Biochemist: The target is a DUF1292 domain-containing protein from Pseudomonadota.

Target sequence: MNDNDKFDAFDFIINEEDEVMLLLYAREGEAKDAVIEIDAGNRSAVLYRNEEDGVVIDRIPDDAFDSLQDADSLMVCELSREEKEEDVEIVRAYEADIVL

Starting minibinder sequence: MSKKKSALLQALAELLGEEKFKELIEEYKEEGEKRPDFAIAKILKKGINILDELAKEGSPEVKEIVERLREEIYFYIAEKMLEEYKKKKKKKKQ

This is the structural model for those sequences.
Amino acid sequence: MNDNDKFDAFDFIINEEDEVMLLLYAREGEAKDAVIEIDAGNRSAVLYRNEEDGVVIDRIPDDAFDSLQDADSLMVCELSREEKEEDVEIVRAYEADIVL
Amino acid sequence: MSKKKSALLQALAELLGEEKFKELIEEYKEEGEKRPDFAIAKILKKGINILDELAKEGSPEVKEIVERLREEIYFYIAEKMLEEYKKKKKKKKQ
């Protein structure tokens, strides 16, 4: 990623097939039985990477939110936090079950 | 086809068996002609889900192999989505 692609805590990617992936900077601990609980009224969510770690998603962009309405799961990609894009690596990739 | 995606497809074929793998490839043939990378991602996801069902009654060793392959498949898919995202960002800047 370059400087223009950096994000504070999370970001959403949608590909041309309307598949959605949530980007995070890597957190401690492995993901296990990941679930994302969506609050449709506020267009927000909490991603539970495991039983002990919940990540607050305070705003889901409208295009991502629309795509998630009929989805059963969401791809999640955890990235290393690096200053140079060439050094950024995928630390974990998994699916989280969607709960509305 | 890159070496990484070929290795993942070969691993899936070996675990599913030739007949089941051919059925899976044929199911996505039309999509593969139009959008090859998308079809491969769908094949990999569906294939690993079939293996998960089969592995439920398998040994712990089989379950570990399937879980390892699942992790590799998700890494591949995430890489492709990130590459696509980065291309869109570069086009916007130009």

All structures and outcomes here come from computation, not from measurement.

What happens with K45→W/A78→W in the binder?

Structural biologist: Predicted binding is much weaker. Originally, K45 on helix 3 forms a salt bridge with target E95, and A78 on helix 4 nestles against target M21 and C77. The mutant cannot be placed reliably. Tryptophan may be too large for alanine's space, but losing the lysine could also matter.

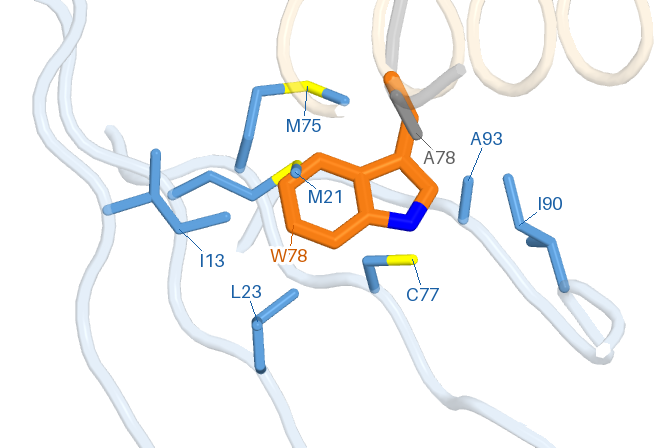
A78→W overlaid on the earlier pose near target M21 and C77, with the old side chain gray, the new one orange and target residues blue. Dashes in these pictures mark polar contacts in a single prediction; the discussion ignores those that don't recur across predictions.

Biochemist: With the starting design still the template, what about R35→Q/F38→A/K86→Y?

Structural biologist: The modelled interaction hardly changes. Loop residue Q35 and helix 3 residue A38 still touch target E17, and Y86 touches target E85. The salt bridges from R35 and K86 disappear, so they seem dispensable here, although a new one from K93 to target D5 may compensate.

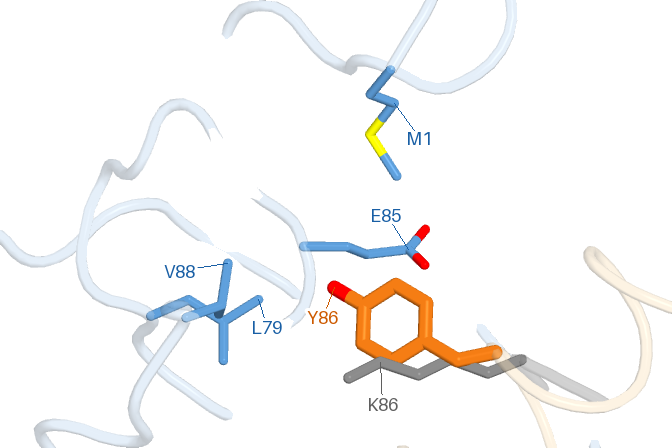
K86→Y beside target L79, E85 and V88.

Biochemist: And S6→E/F38→Y/K89→R?

Structural biologist: Predicted binding stays about the same. Position 6, on helix 1, has no steady target contact, and Y38 meets target E17 and E19 as phenylalanine does. Position 89 switches its salt bridge from target D5 to target E85, which binder K86 lets go.

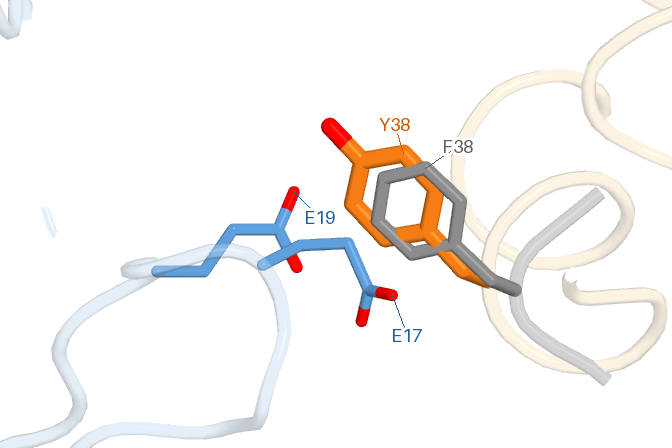
F38→Y with target E17 and E19.

Biochemist: How does L15→P/F38→K fare?

Structural biologist: It leaves predicted binding essentially unchanged. Proline can disturb a helix, but position 15 lies outside the interface. K38 keeps contact with target E17 and loses target E19, forming no salt bridge despite its positive charge.

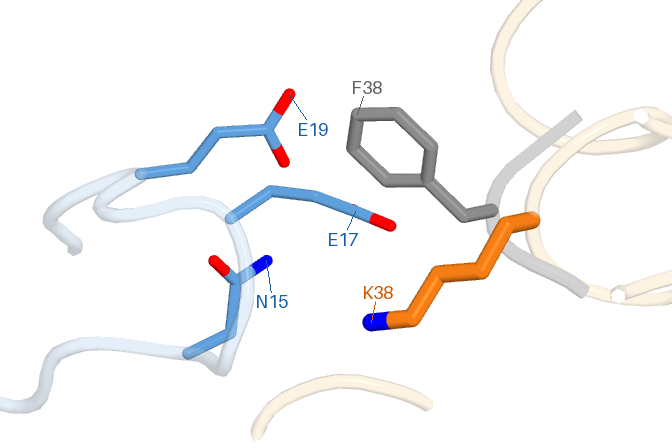
F38→K near target N15, E17 and E19.

Biochemist: What about F38→K/F75→Q/Y85→E?

Structural biologist: The modelled interaction holds level. On helix 4, Q75 retains target I90 but loses target R92. The binder's new E85 still rests against target I13, without tyrosine's hydrogen bond to target D11. A new salt bridge from K42 to target E17 may offset those losses.

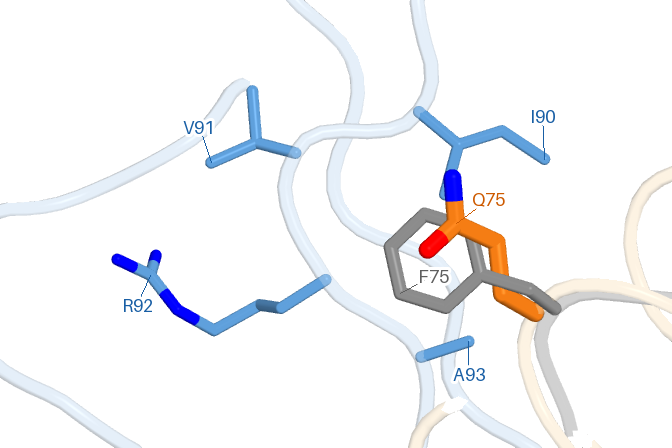
F75→Q beside target I90 and R92.

Biochemist: What does Y74→F/L82→K do?

Structural biologist: Predicted binding is weaker. Without its hydroxyl, position 74 on helix 4 loses a hydrogen bond to target E95, and contact with target Y94 goes too. L82 sits among target M21, L23 and I90, whereas lysine reaches target L79 and I90. A charge probably suits that hydrophobic patch poorly, though either mutation could be responsible.

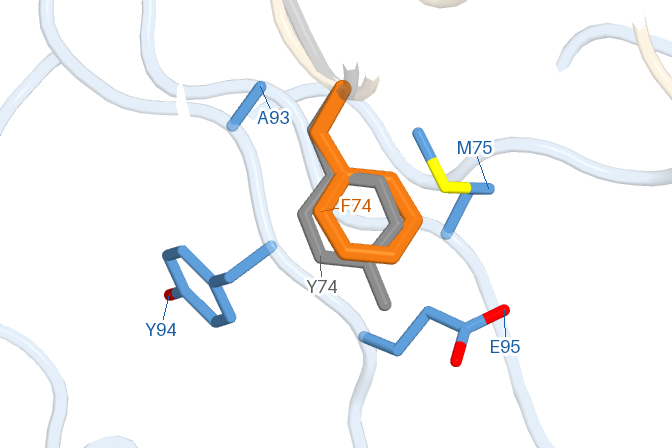
Y74→F with target M75, A93, Y94 and E95.

Biochemist: And F75→L/L82→I/Y85→A?

Structural biologist: There is little change in predicted binding. L75 keeps target I90 and R92, while I82 keeps leucine's partners and adds target V88, suggesting that similar hydrophobic side chains can substitute. A85 still touches target I13, and the hydrogen bond to target D11 again looks optional.

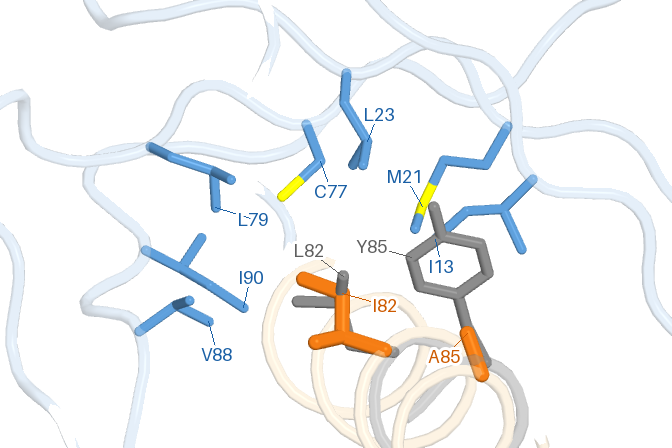
L82→I/Y85→A near target I13, M21, L23 and I90.

Biochemist: What comes of F38→Y/N49→R/E79→Y?

Structural biologist: The modelled interaction gets stronger, and this mutant becomes the template. On helix 3, R49 forms a salt bridge with target E95, where asparagine has no steady contact. Y38 now lies along target N15, E16 and E17, and K42 pairs with target E17. Y79 only grazes target I90, which glutamate rests against. The added charge pairing plausibly helps on this acidic surface, but no mutation is isolated.

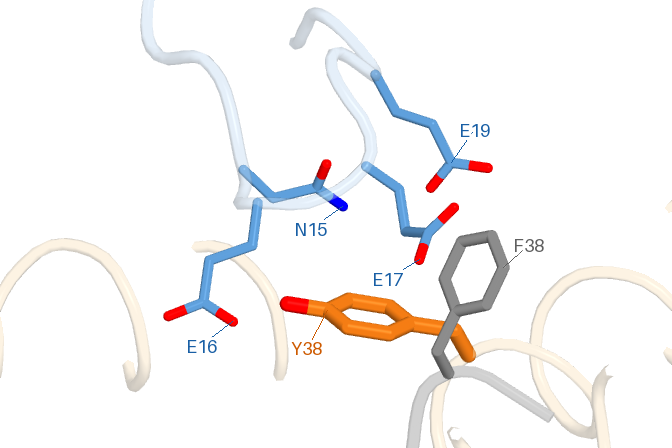
F38→Y alongside target N15, E16, E17 and E19.

Biochemist: From that template, what about D37→E/Y79→E?

Structural biologist: Predicted binding is about equal, so the template stays. Neither residue at 37 steadily contacts the target, and E79 settles back against target I90. That suggests Y79 contributes little to the preceding gain.

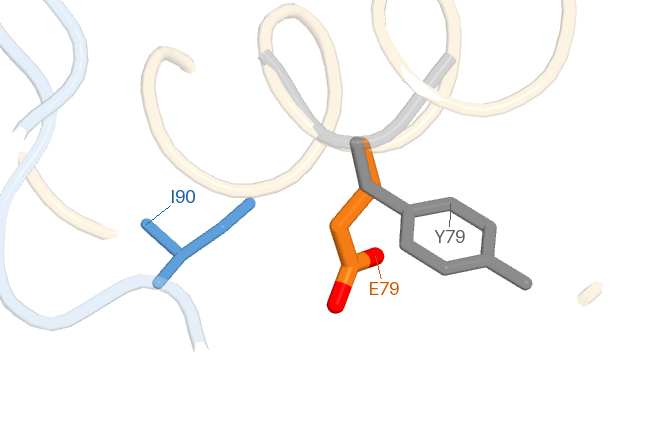
Y79→E next to target I90.

Biochemist: And G47→A/R49→N/Y74→A?

Structural biologist: The modelled interaction gets weaker. Position 47 stays out of contact, but N49 gives up the salt bridge to target E95. Y74 spans target M75, A93, Y94 and E95, while alanine reaches only target A93, and binder F75 and A78 also lose contacts. Both the missing ring and the missing charge may count.

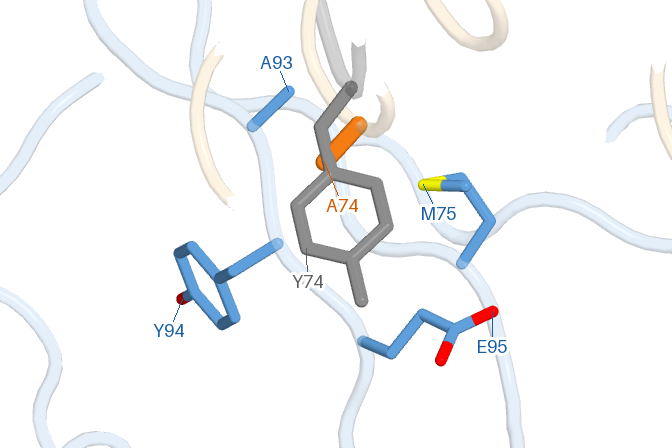
Y74→A facing target M75, A93, Y94 and E95.

Biochemist: How about A41→Q/I77→V?

Structural biologist: Predicted binding is stronger, and both mutations enter the template. Q41 on helix 3 brushes target N15 and E19, where alanine has no steady contact. V77 on helix 4 keeps isoleucine's contact with target M75. Elsewhere, R35 gains a hydrogen bond to the backbone of target E16, K42 settles against target E17 and E19, and K45 loses its bridge to target E95. The direct contacts explain little, so the benefit may come from neighbours adjusting.

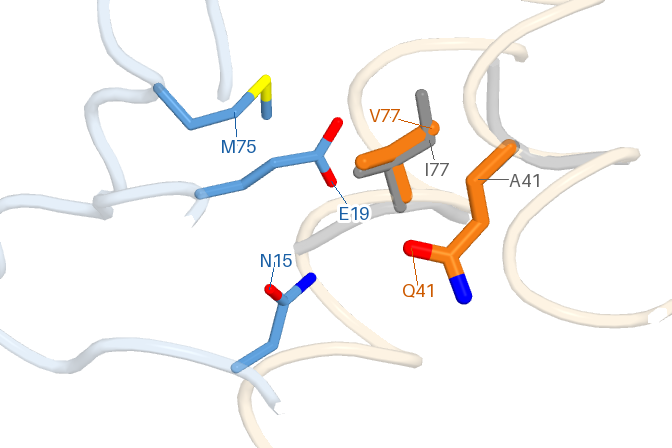
A41→Q/I77→V with target N15, E19 and M75.

Biochemist: What happens with R35→A/K88→A?

Structural biologist: The modelled interaction is much the same, and the template is kept. A35 loses the salt bridge to target E17 and the backbone hydrogen bond to target E16, while A88 loses a salt bridge to target E16. These links may be exposed to water, which would lessen their value.

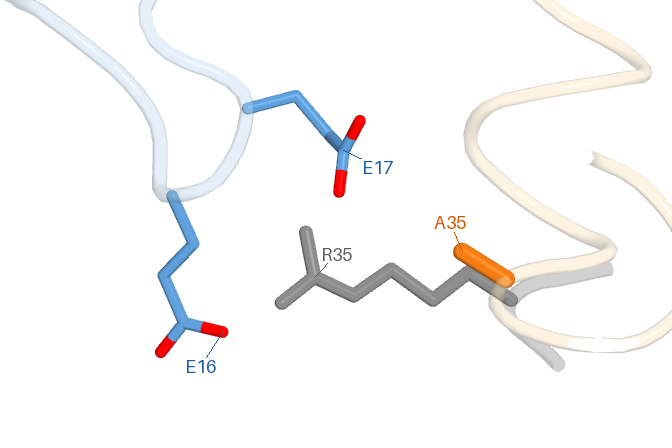
R35→A near target E16 and E17.

Biochemist: And K45→A/F75→N/K88→E?

Structural biologist: Predicted binding is far weaker. In the template, K45 pairs with target E19 and touches target M75; alanine does neither. F75 lies against target I90, V91 and R92, a strand that asparagine only skims. E88 puts a negative charge near target E16. Lost packing and repulsion probably add up, though their shares are unclear.

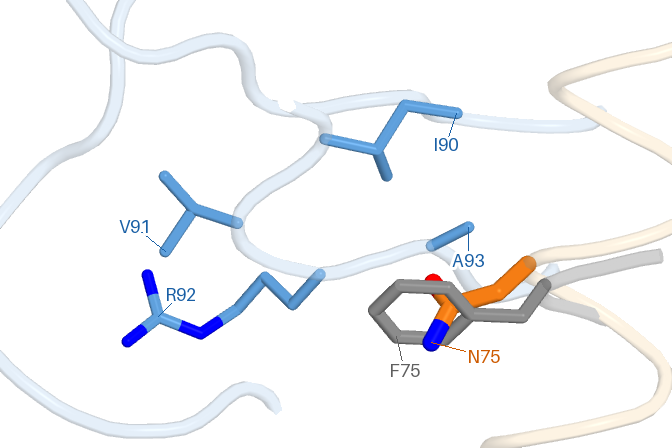
F75→N beside target I90, V91, R92 and A93.

Biochemist: What about Y38→E/F75→V/A78→I?

Structural biologist: The modelled interaction gets much weaker, and no dependable bound arrangement emerges. Judging from the template, E38 would face acidic target E16 and E17, V75 would cover less of the strand around target I90, and I78 could crowd target M21 and C77.

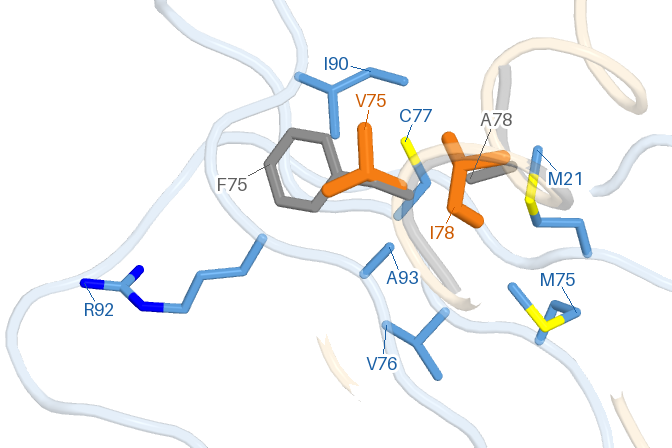
F75→V/A78→I overlaid on the earlier pose near target M21, C77, I90 and R92.

Biochemist: And R35→H/K42→Y/A78→I?

Structural biologist: Again predicted binding is much weaker, with the binder's placement uncertain. The mutations remove the R35 and K42 side chains that pair with target E17, although losing R35 is tolerated in an earlier mutant. Every mutant that enlarges A78 loses a reliable pose, which suggests a tight fit there, but each carries other mutations too.

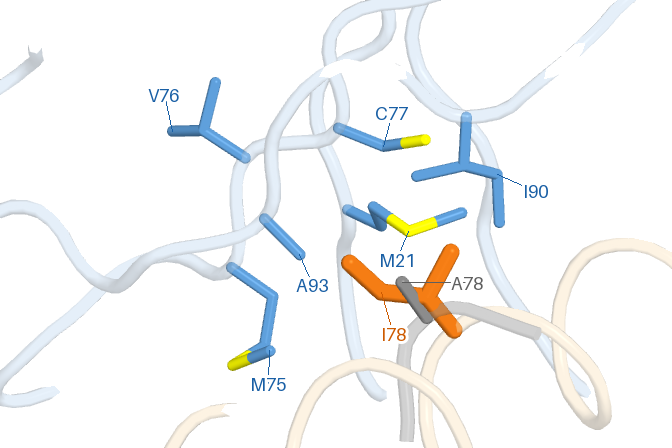
A78→I with target M21, M75 and C77.

Biochemist: What does Y38→M/E84→A give?

Structural biologist: Weaker predicted binding. M38 keeps target E17 but loses target N15 and E16. On helix 4, A84 gives up contact with target N15 and a hydrogen bond to the backbone of target E16, while also removing a like-charge encounter with that residue. Since position 38 tolerates several replacements in the starting design, E84 may matter more, but this mutant cannot separate them.

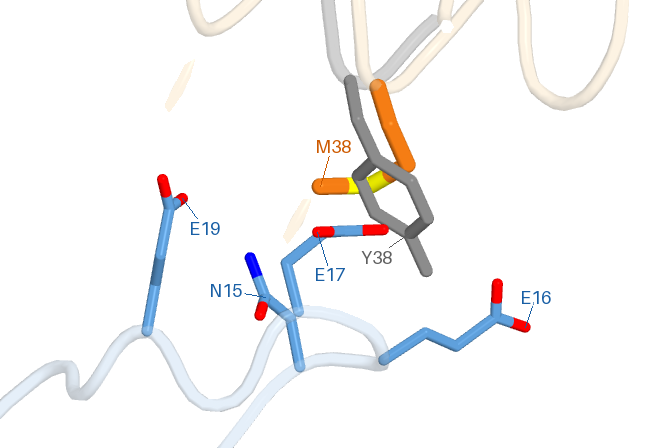
Y38→M near target N15, E16, E17 and E19.

Biochemist: Which design comes out best overall?

Structural biologist: The template carrying F38→Y/A41→Q/N49→R/I77→V/E79→Y, whose predicted binding is much stronger than the starting design's.

Final sequence: MSKKKSALLQALAELLGEEKFKELIEEYKEEGEKRPDYAIQKILKKGIRILDELAKEGSPEVKEIVERLREEIYFYVAYKMLEEYKKKKKKKKQ

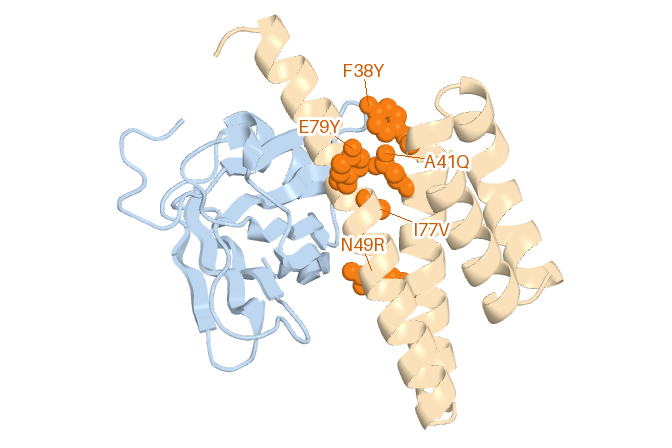
The final complex, with the target pale blue, the binder pale orange and side chains that differ from the start as orange spheres.

Biochemist: So what does this target want from a binder?

Structural biologist: The predictions favor a hydrophobic helix 4 face against the target's strands. That means tyrosine at 74 to pack and hydrogen-bond with target E95, small alanine at 78 against target M21 and C77, and leucine or isoleucine at 82. Phenylalanine or leucine suits 75, though glutamine is tolerated in one combination, and V77 and M81 cover target M75.

Alongside that face, they favor positive residues at 42, 45 and 49 opposite target E17, E19, E95 and D97, with Y38 and E84 engaging target N15 and E16. Binder positions 35, 79 and 85 look forgiving. Because the mutations come in groups, these preferences are inferences, as are the things to avoid: bulk at 78, loss of the ring at 74, charge at 82, and new negative charges at 38 or 88 beside the target's acidic loop.